Designing a minibinder against a bacterial DUF1844 protein

The target is a bacterial DUF1844 domain-containing protein: MKKDSRPFDSAQGRPEAGDPRPKEPKLPPVDFTTFILSLASSVQVHLGLIANPATGKPEKNLELAKQTIDLLGLMEEKTKGNLTSDEGQILQHILHDLRIQFVEAKQ

The starting binder has 80 residues: SEEEKRQELLRKLERQYRKLSIQESLAGFYIEVLEKMVKDSGDDDDKEGLENMIAFFKEQRENAIKEKEIEKKLIEEVKN

Co-folded model of the target and the binder:
């Protein structure tokens, strides 16, 4: 169990004091593949290739892009031998192409 | 010189075109992966979250395609 929601008010306060509407977009199920796709999309936001969803504007942050790519590489190493063949191939494909995009963005 | 400036502009446009091509290809790959996950889901599974991701990446792919067409036209203009 995560100490979840935030240690400062999670267990006793309302975790969502903002909008109680049930209209929030449905999130994907917890899955390794959707998790790495979310991180890959975040790299592309930091490369300025996809608009930042929170601001609607491109925002380049090459340091965060590199950090997130390096995180994906660490995950590949730490999960070696524990991924399905499909998961491993998807992660490898993503890392290869994101690294190319990073090199192109630095030019 | 004018020719050097023209060649520098052309290189920048062609580099942008390549970046957009990779973005389009990656978005297509994300969509393919997610659509397979939807296909493999059971009839009782809640697919809405996956379909929201698919819609998002389809929009990103369309944006990349539109931007590639703009870059292609600019490249043609600079070459003329």
């Amino acid at each position: 169990m995560k100490k979840d929601s935030r240690p400062f008010d999670s267990a006793q306060g309302r975790p969502e004091a903002g909008d109680p509407r049930p209209k929030e977009p449905k999130l994907p199920p917890v899955d390794f593949t959707t998790f790495i796709l979310s991180l890959a999309s975040s790299v592309q936001v930091h490369l300025g290739l996809i608009a930042n969803p929170a601001t609607g504007k491109p925002e380049k942050n090459l340091e965060l892009a590199k950090q997130t790519i390096d995180l994906l590489g660490l995950m590949e190493e730490k999960t070696k031998g524990n991924l399905t063949s499909d998961e491993g191939q998807i992660l490898q494909h993503i890392l290869h192409d994101l690294r190319i995009q990073f090199v192109e963005a630095k030019q | 010189s004018e020719e050097e400036k023209r060649q520098e502009l052309l290189r920048k446009l062609e580099r942008q075109y390549r970046k957009l091509s990779i973005q389009e290809s990656l978005a297509g790959f994300y969509i393919e992966v997610l659509e397979k996950m939807v296909k493999d889901s059971g009839d009782d599974d809640d697919k809405e979250g996956l379909e929201n991701m698919i819609a998002f990446f389809k929009e990103q792919r369309e944006n990349a395609i539109k931007e590639k067409e703009i870059e292609k036209k600019l490249i043609e203009e600079v070459k003329n």

The site is mostly helical. It includes the target's hydrophobic L37, I90 and I94, polar Q44 and Q101, and acidic D97 and E104, flanked by loops carrying K26 to P29 and L49 to P53. The binder meets it with two helices. All structures and binding effects here come from computation, so they are plausible estimates rather than measurements. Each step changes the baseline, the best design so far.

What does Q23A+A64Q do to the starting binder?

Prediction: It binds better and becomes the baseline. The binder's Q23, in the first helix, packs against target L49 and hydrogen bonds to its backbone, whereas the small A23 only grazes target Q44 and Q101. In the second helix, Q64 reaches lightly toward target L49 and I50, where A64 had no lasting contact. Binder F56 also settles against target I50 and P53, while binder N52 loses a hydrogen bond. The helices may fit this loop better, though neither change is tested alone.

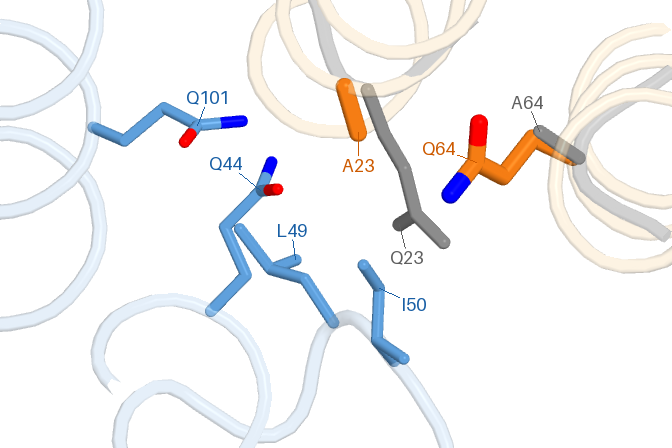
Q23A+A64Q near target Q44, L49, I50 and Q101, with old side chains gray, new ones orange and target residues blue. Here and below, any dashes link polar atoms that lie close in one sampled model; the discussion ignores those that don't recur across predictions.

How does R15A+Y30H+M37K+E48R fare?

Prediction: Affinity is expected to be far lower, and no reliable pose emerges. In the baseline, binder Y30 lies against target L37, A40 and I94 and hydrogen bonds to Q44, a span that histidine may be too short to cover. The other changes trim the side chain touching target Q107, put a charge beside target T33 and T34, and bring a positive arginine up to target K26. Any could contribute.

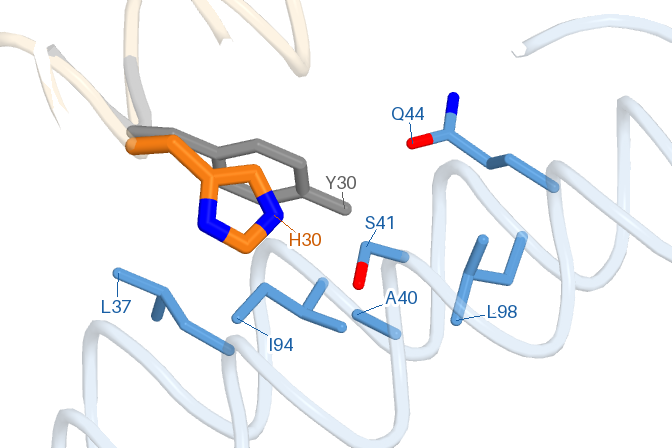
Y30H overlaid on the baseline pose, near target L37, A40, Q44 and I94.

What about Y30N+L50N?

Prediction: This design is modelled to bind far more weakly, with no dependable placement. Small polar side chains replace the binder's ring on target L37 and I94 and its leucine on target P29. Both patches probably need more nonpolar cover than asparagine offers.

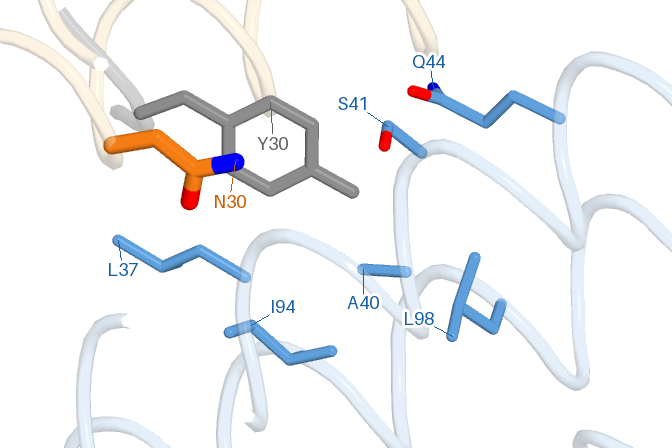
Y30N beside target L37, A40, Q44 and I94.

What follows from F29M+D46N?

Prediction: The variant badly underperforms in silico, and its position is uncertain. The binder gives up the ring resting on target I90 and H93, along with the negative charge that pairs with target K26. The two losses cannot be separated.

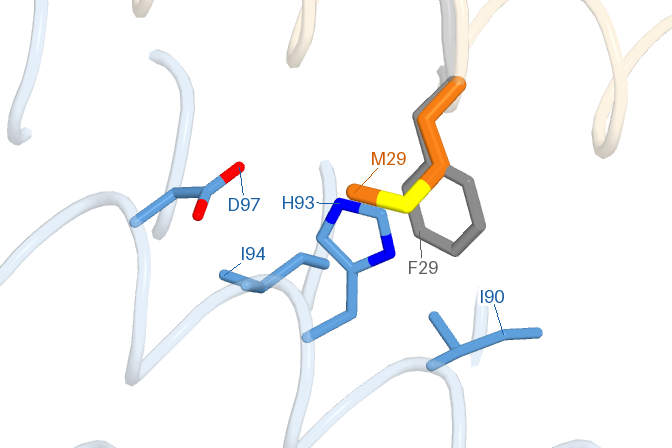
F29M laid onto the baseline pose, beside target I90, H93 and I94.

How does the interface take L26F+M37W?

Prediction: Computed binding is much worse, without a convincing complex. Binder L26 sits against target D97, and binder M37 against target D31, T33 and T34. Rigid, bulky rings may crowd places that smaller side chains already fill.

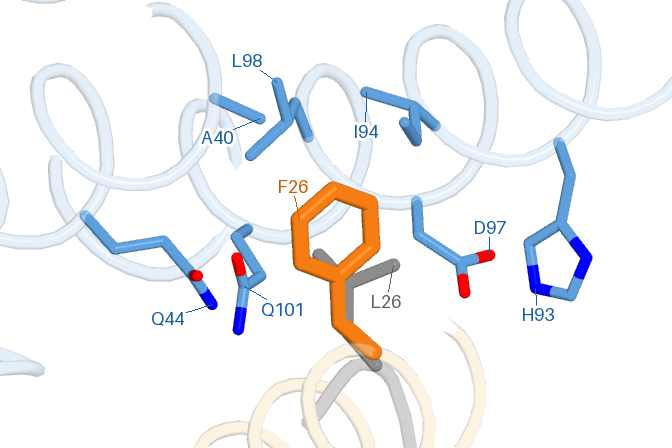
L26F superimposed on the baseline pose, near target Q44, I94, D97 and Q101.

Where does R15Y+Q60M lead?

Prediction: Predicted affinity is lower. Binder R15 touches target Q107, while Y15 turns to target E104 and hydrogen bonds to its backbone. M60 keeps the contact Q60 makes with target I50. Despite some gains elsewhere, binder I22 leaves target I100 and binder F56 leaves target I50, and that lost hydrophobic packing may outweigh them.

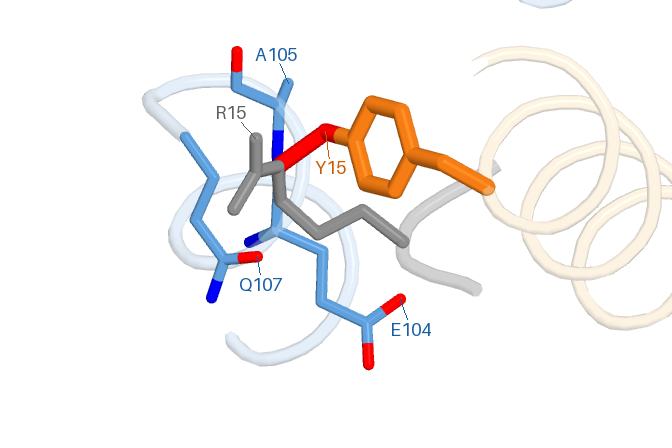
R15Y near target E104, A105 and Q107.

What happens with K19H+Y30V+V33M+F56V?

Prediction: The design is expected to bind far worse and finds no trustworthy pose. Valines replace the binder's rings on target L37 and I94 and on target I50 and P53, plausibly leaving gaps. The side chains facing target E104 and I90 change too, so the cause remains open.

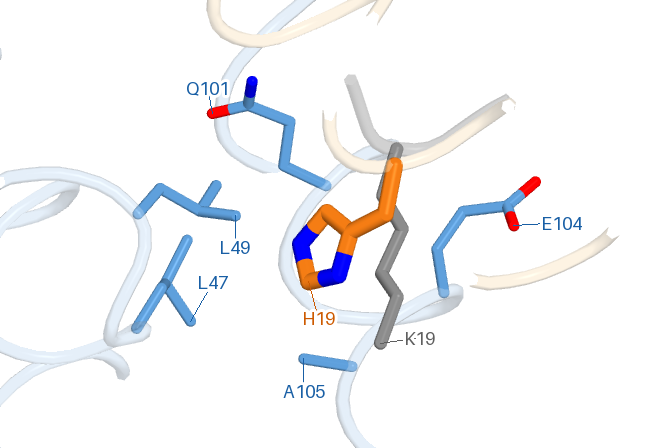
K19H near target L49, Q101 and E104.

And A23S+F29L?

Prediction: It is predicted to bind more weakly. The hydroxyl of binder S23 hydrogen bonds to target Q101, which alanine barely reaches. Binder L29 lies on target L37 and I94 instead of the I90 and H93 that F29 covers. The whole binder shifts, and its R15, K19 and Y30 lose target Q107, E104 and I94, respectively. The new bond apparently does not make up for that displacement.

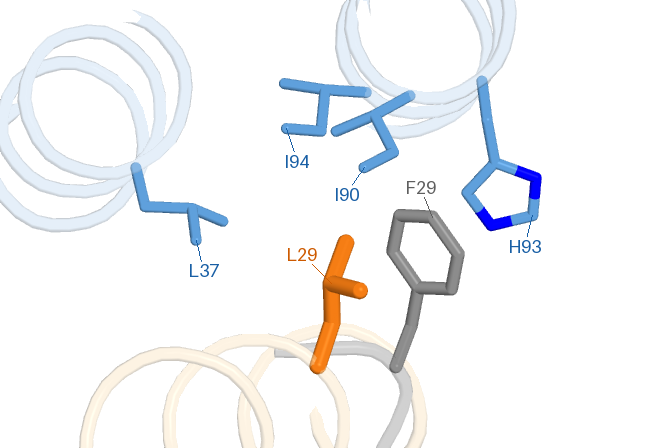
F29L among target L37, I90, H93 and I94.

What comes of K19M+E71T?

Prediction: Modelled binding is far tighter, making this the new baseline. Binder K19 rests only on target E104. M19 spreads across target L49, E104 and A105, with a backbone hydrogen bond to Q101, and a flexible, uncharged side chain plausibly suits this partly nonpolar spot. Binder A23 now packs against target L49, and binder Q64 hydrogen bonds to that residue's backbone. Binder position 71 has no persistent target contact before or after, but its share of the gain is not isolated.

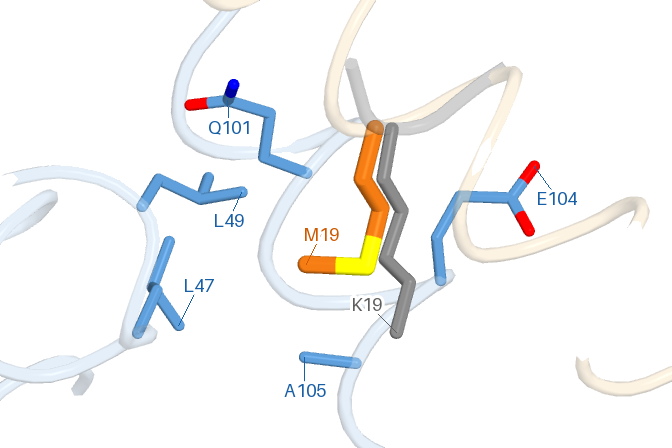
K19M beside target L49, Q101, E104 and A105.

How does R15L+R18I+D46N+F57Y compare?

Prediction: It underperforms the baseline in silico. The binder's arginines, which meet target Q107 and form a salt bridge with E104, become hydrophobic, and the binder docks differently. Its L15 lies on target F32, T79 and L83, and its I18 on target K78 and T79. Binder positions 46 and 57 lose touch with target P29 and S41. The arginines may help set the original orientation.

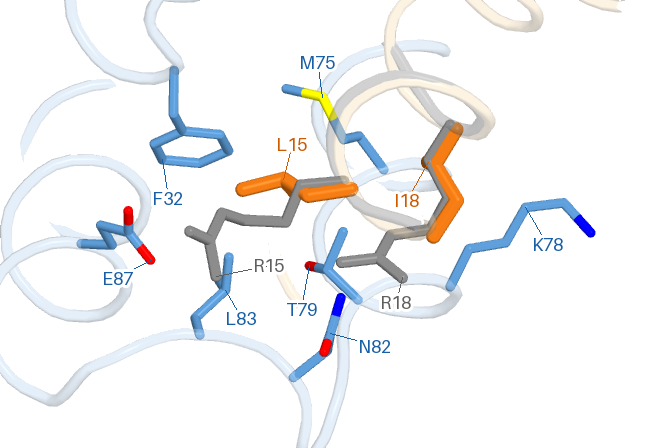
R15L+R18I with the old binder laid onto the new pose, near target F32, K78, T79 and L83.

What is the effect of R15E+L34P+G49W+Q64N?

Prediction: Expected affinity drops steeply, and no pose is credible. Proline could kink the binder's first helix where L34 meets target L37. Tryptophan may not fit where binder G49 skims target K26, L27 and P28. The changes also reverse a charge near target Q107 and shorten the side chain that bonds to the backbone of target L49.

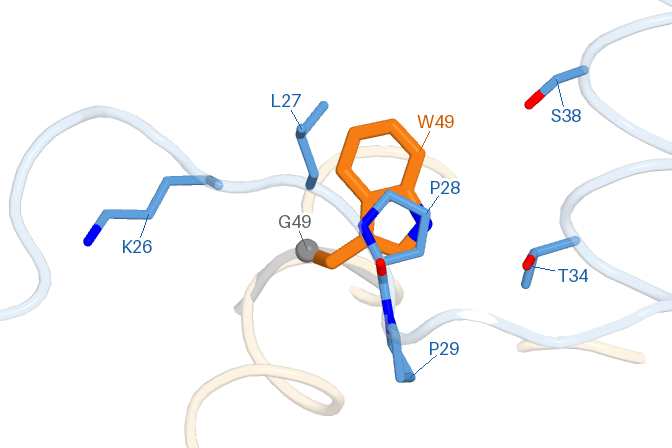
G49W overlaid on the baseline pose, beside target K26, L27 and P28.

What does I22V+L50V do?

Prediction: The design is computed to bind far more weakly. Binder I22 spans target D97, I100 and Q101, but V22 reaches only Q101. Binder L50 packs against target P29, whereas V50 merely brushes P28, P29 and T34. Both side chains stay hydrophobic, so their shorter reach is the likely problem.

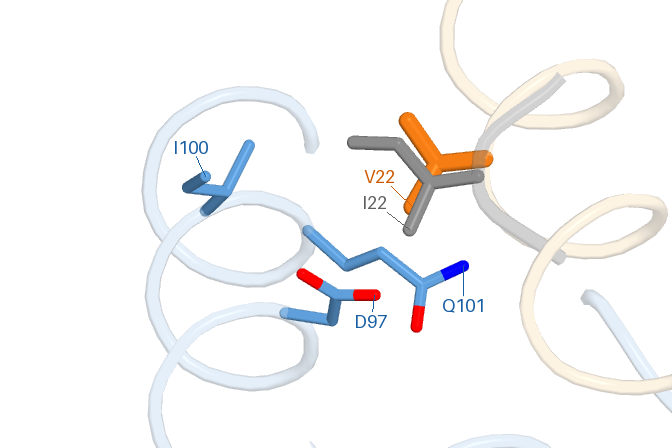
I22V near target D97, I100 and Q101.

How about M19F+L50Y?

Prediction: Predicted binding is far worse. Binder F19 keeps the methionine's partners and adds target L47. Binder Y50 keeps target P29, adds T34 and hydrogen bonds to D31, and binder D45 pairs with target K26. Against that, binder M37 loses target D31, and binder Q64 loses its bond to target L49. These contacts do not explain so large a decline.

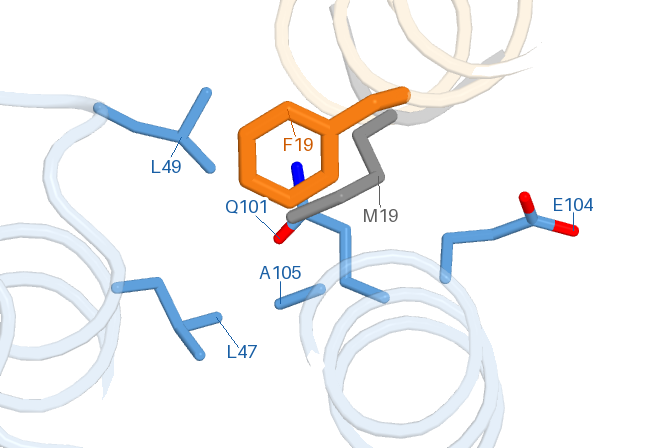
M19F beside target L47, L49, Q101, E104 and A105.

What results from F29G+E48N?

Prediction: The variant falls far behind in silico, with no reliable pose. Glycine leaves the binder without a side chain for target I90 and H93 and may loosen the helix. Asparagine removes a negative charge next to target K26. Either loss could matter.

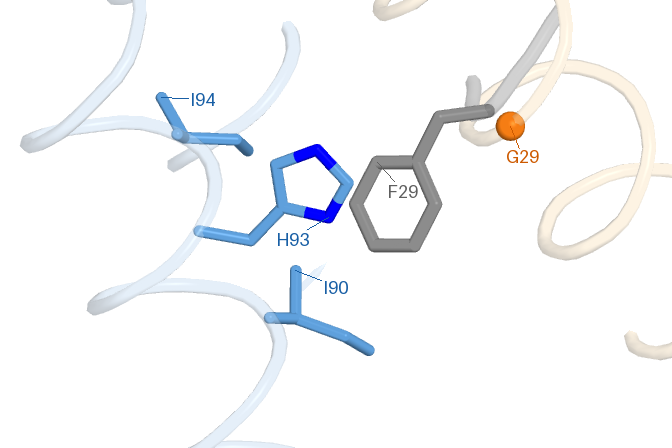
F29G laid onto the baseline pose, near target I90, H93 and I94.

How does L34F+E48G+M53A+F56L perform?

Prediction: Modelled affinity is much lower, and the placement is unresolved. The binder gains bulk against target L37 while losing it at target K26, at P28 and T34, and at I50 and P53. Crowding in one place and gaps in others could both play a part.

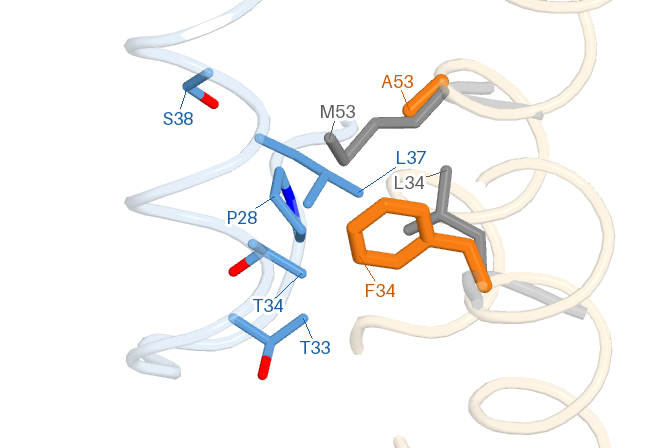
M53A+L34F superimposed on the baseline pose, near target P28, T34 and L37.

What happens with F29L+D43S+Q60A+L74K?

Prediction: It is expected to bind more tightly and becomes the baseline. Binder L29 keeps target H93 but gives up I90, and A60 still meets target I50 as Q60 does. Binder positions 43, in the loop, and 74, in the second helix, make no lasting target contact either way. Elsewhere, binder L26 gains target I94, D45 forms a salt bridge with target K26, and D46 packs against target P29. No single change can be credited. F29L also appears in a weaker design, so its effect may depend on its companions.

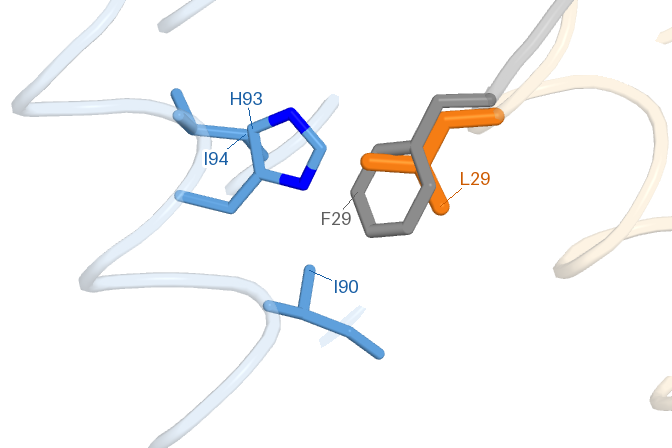
F29L near target I90, H93 and I94.

The best design overall carries Q23A+A64Q, K19M+E71T and F29L+D43S+Q60A+L74K. It has a confidently modelled interface and is predicted to bind far better than the start.

Its sequence is: SEEEKRQELLRKLERQYRMLSIAESLAGLYIEVLEKMVKDSGSDDDKEGLENMIAFFKEARENQIKEKEITKKKIEEVKN

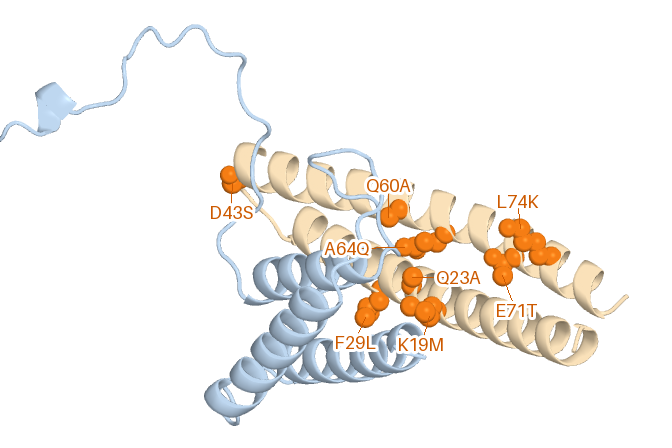
The final complex, with the target pale blue, the binder pale orange and side chains that differ from the start as orange spheres.

What does this target want from a binder?

The predictions favor a largely hydrophobic face on the binder's first helix: M19 between target L49 and A105, a small A23 beside L49, I22 on I100, L26 on I94, leucine or phenylalanine at 29 on H93, V33 on I90, L34 on L37, and M37 on T33 and T34. Binder Y30 supplies both a ring for target L37 and I94 and a hydroxyl for Q44, and every design replacing it does far worse in silico.

On the second helix, they favor L50 and M53 against target P29 and P28, F56 on I50 and P53, and Q64 reaching the backbone of L49. At the edges, they favor binder R15 and R18 near target Q107 and E104, and acidic side chains near target K26.

Since changes come in groups, the warnings are tentative. The predictions argue against shortening binder I22, Y30 or L50, forcing rings into snug positions, putting proline or glycine into the first helix's binding face, and assuming that an added hydrogen bond means a better design.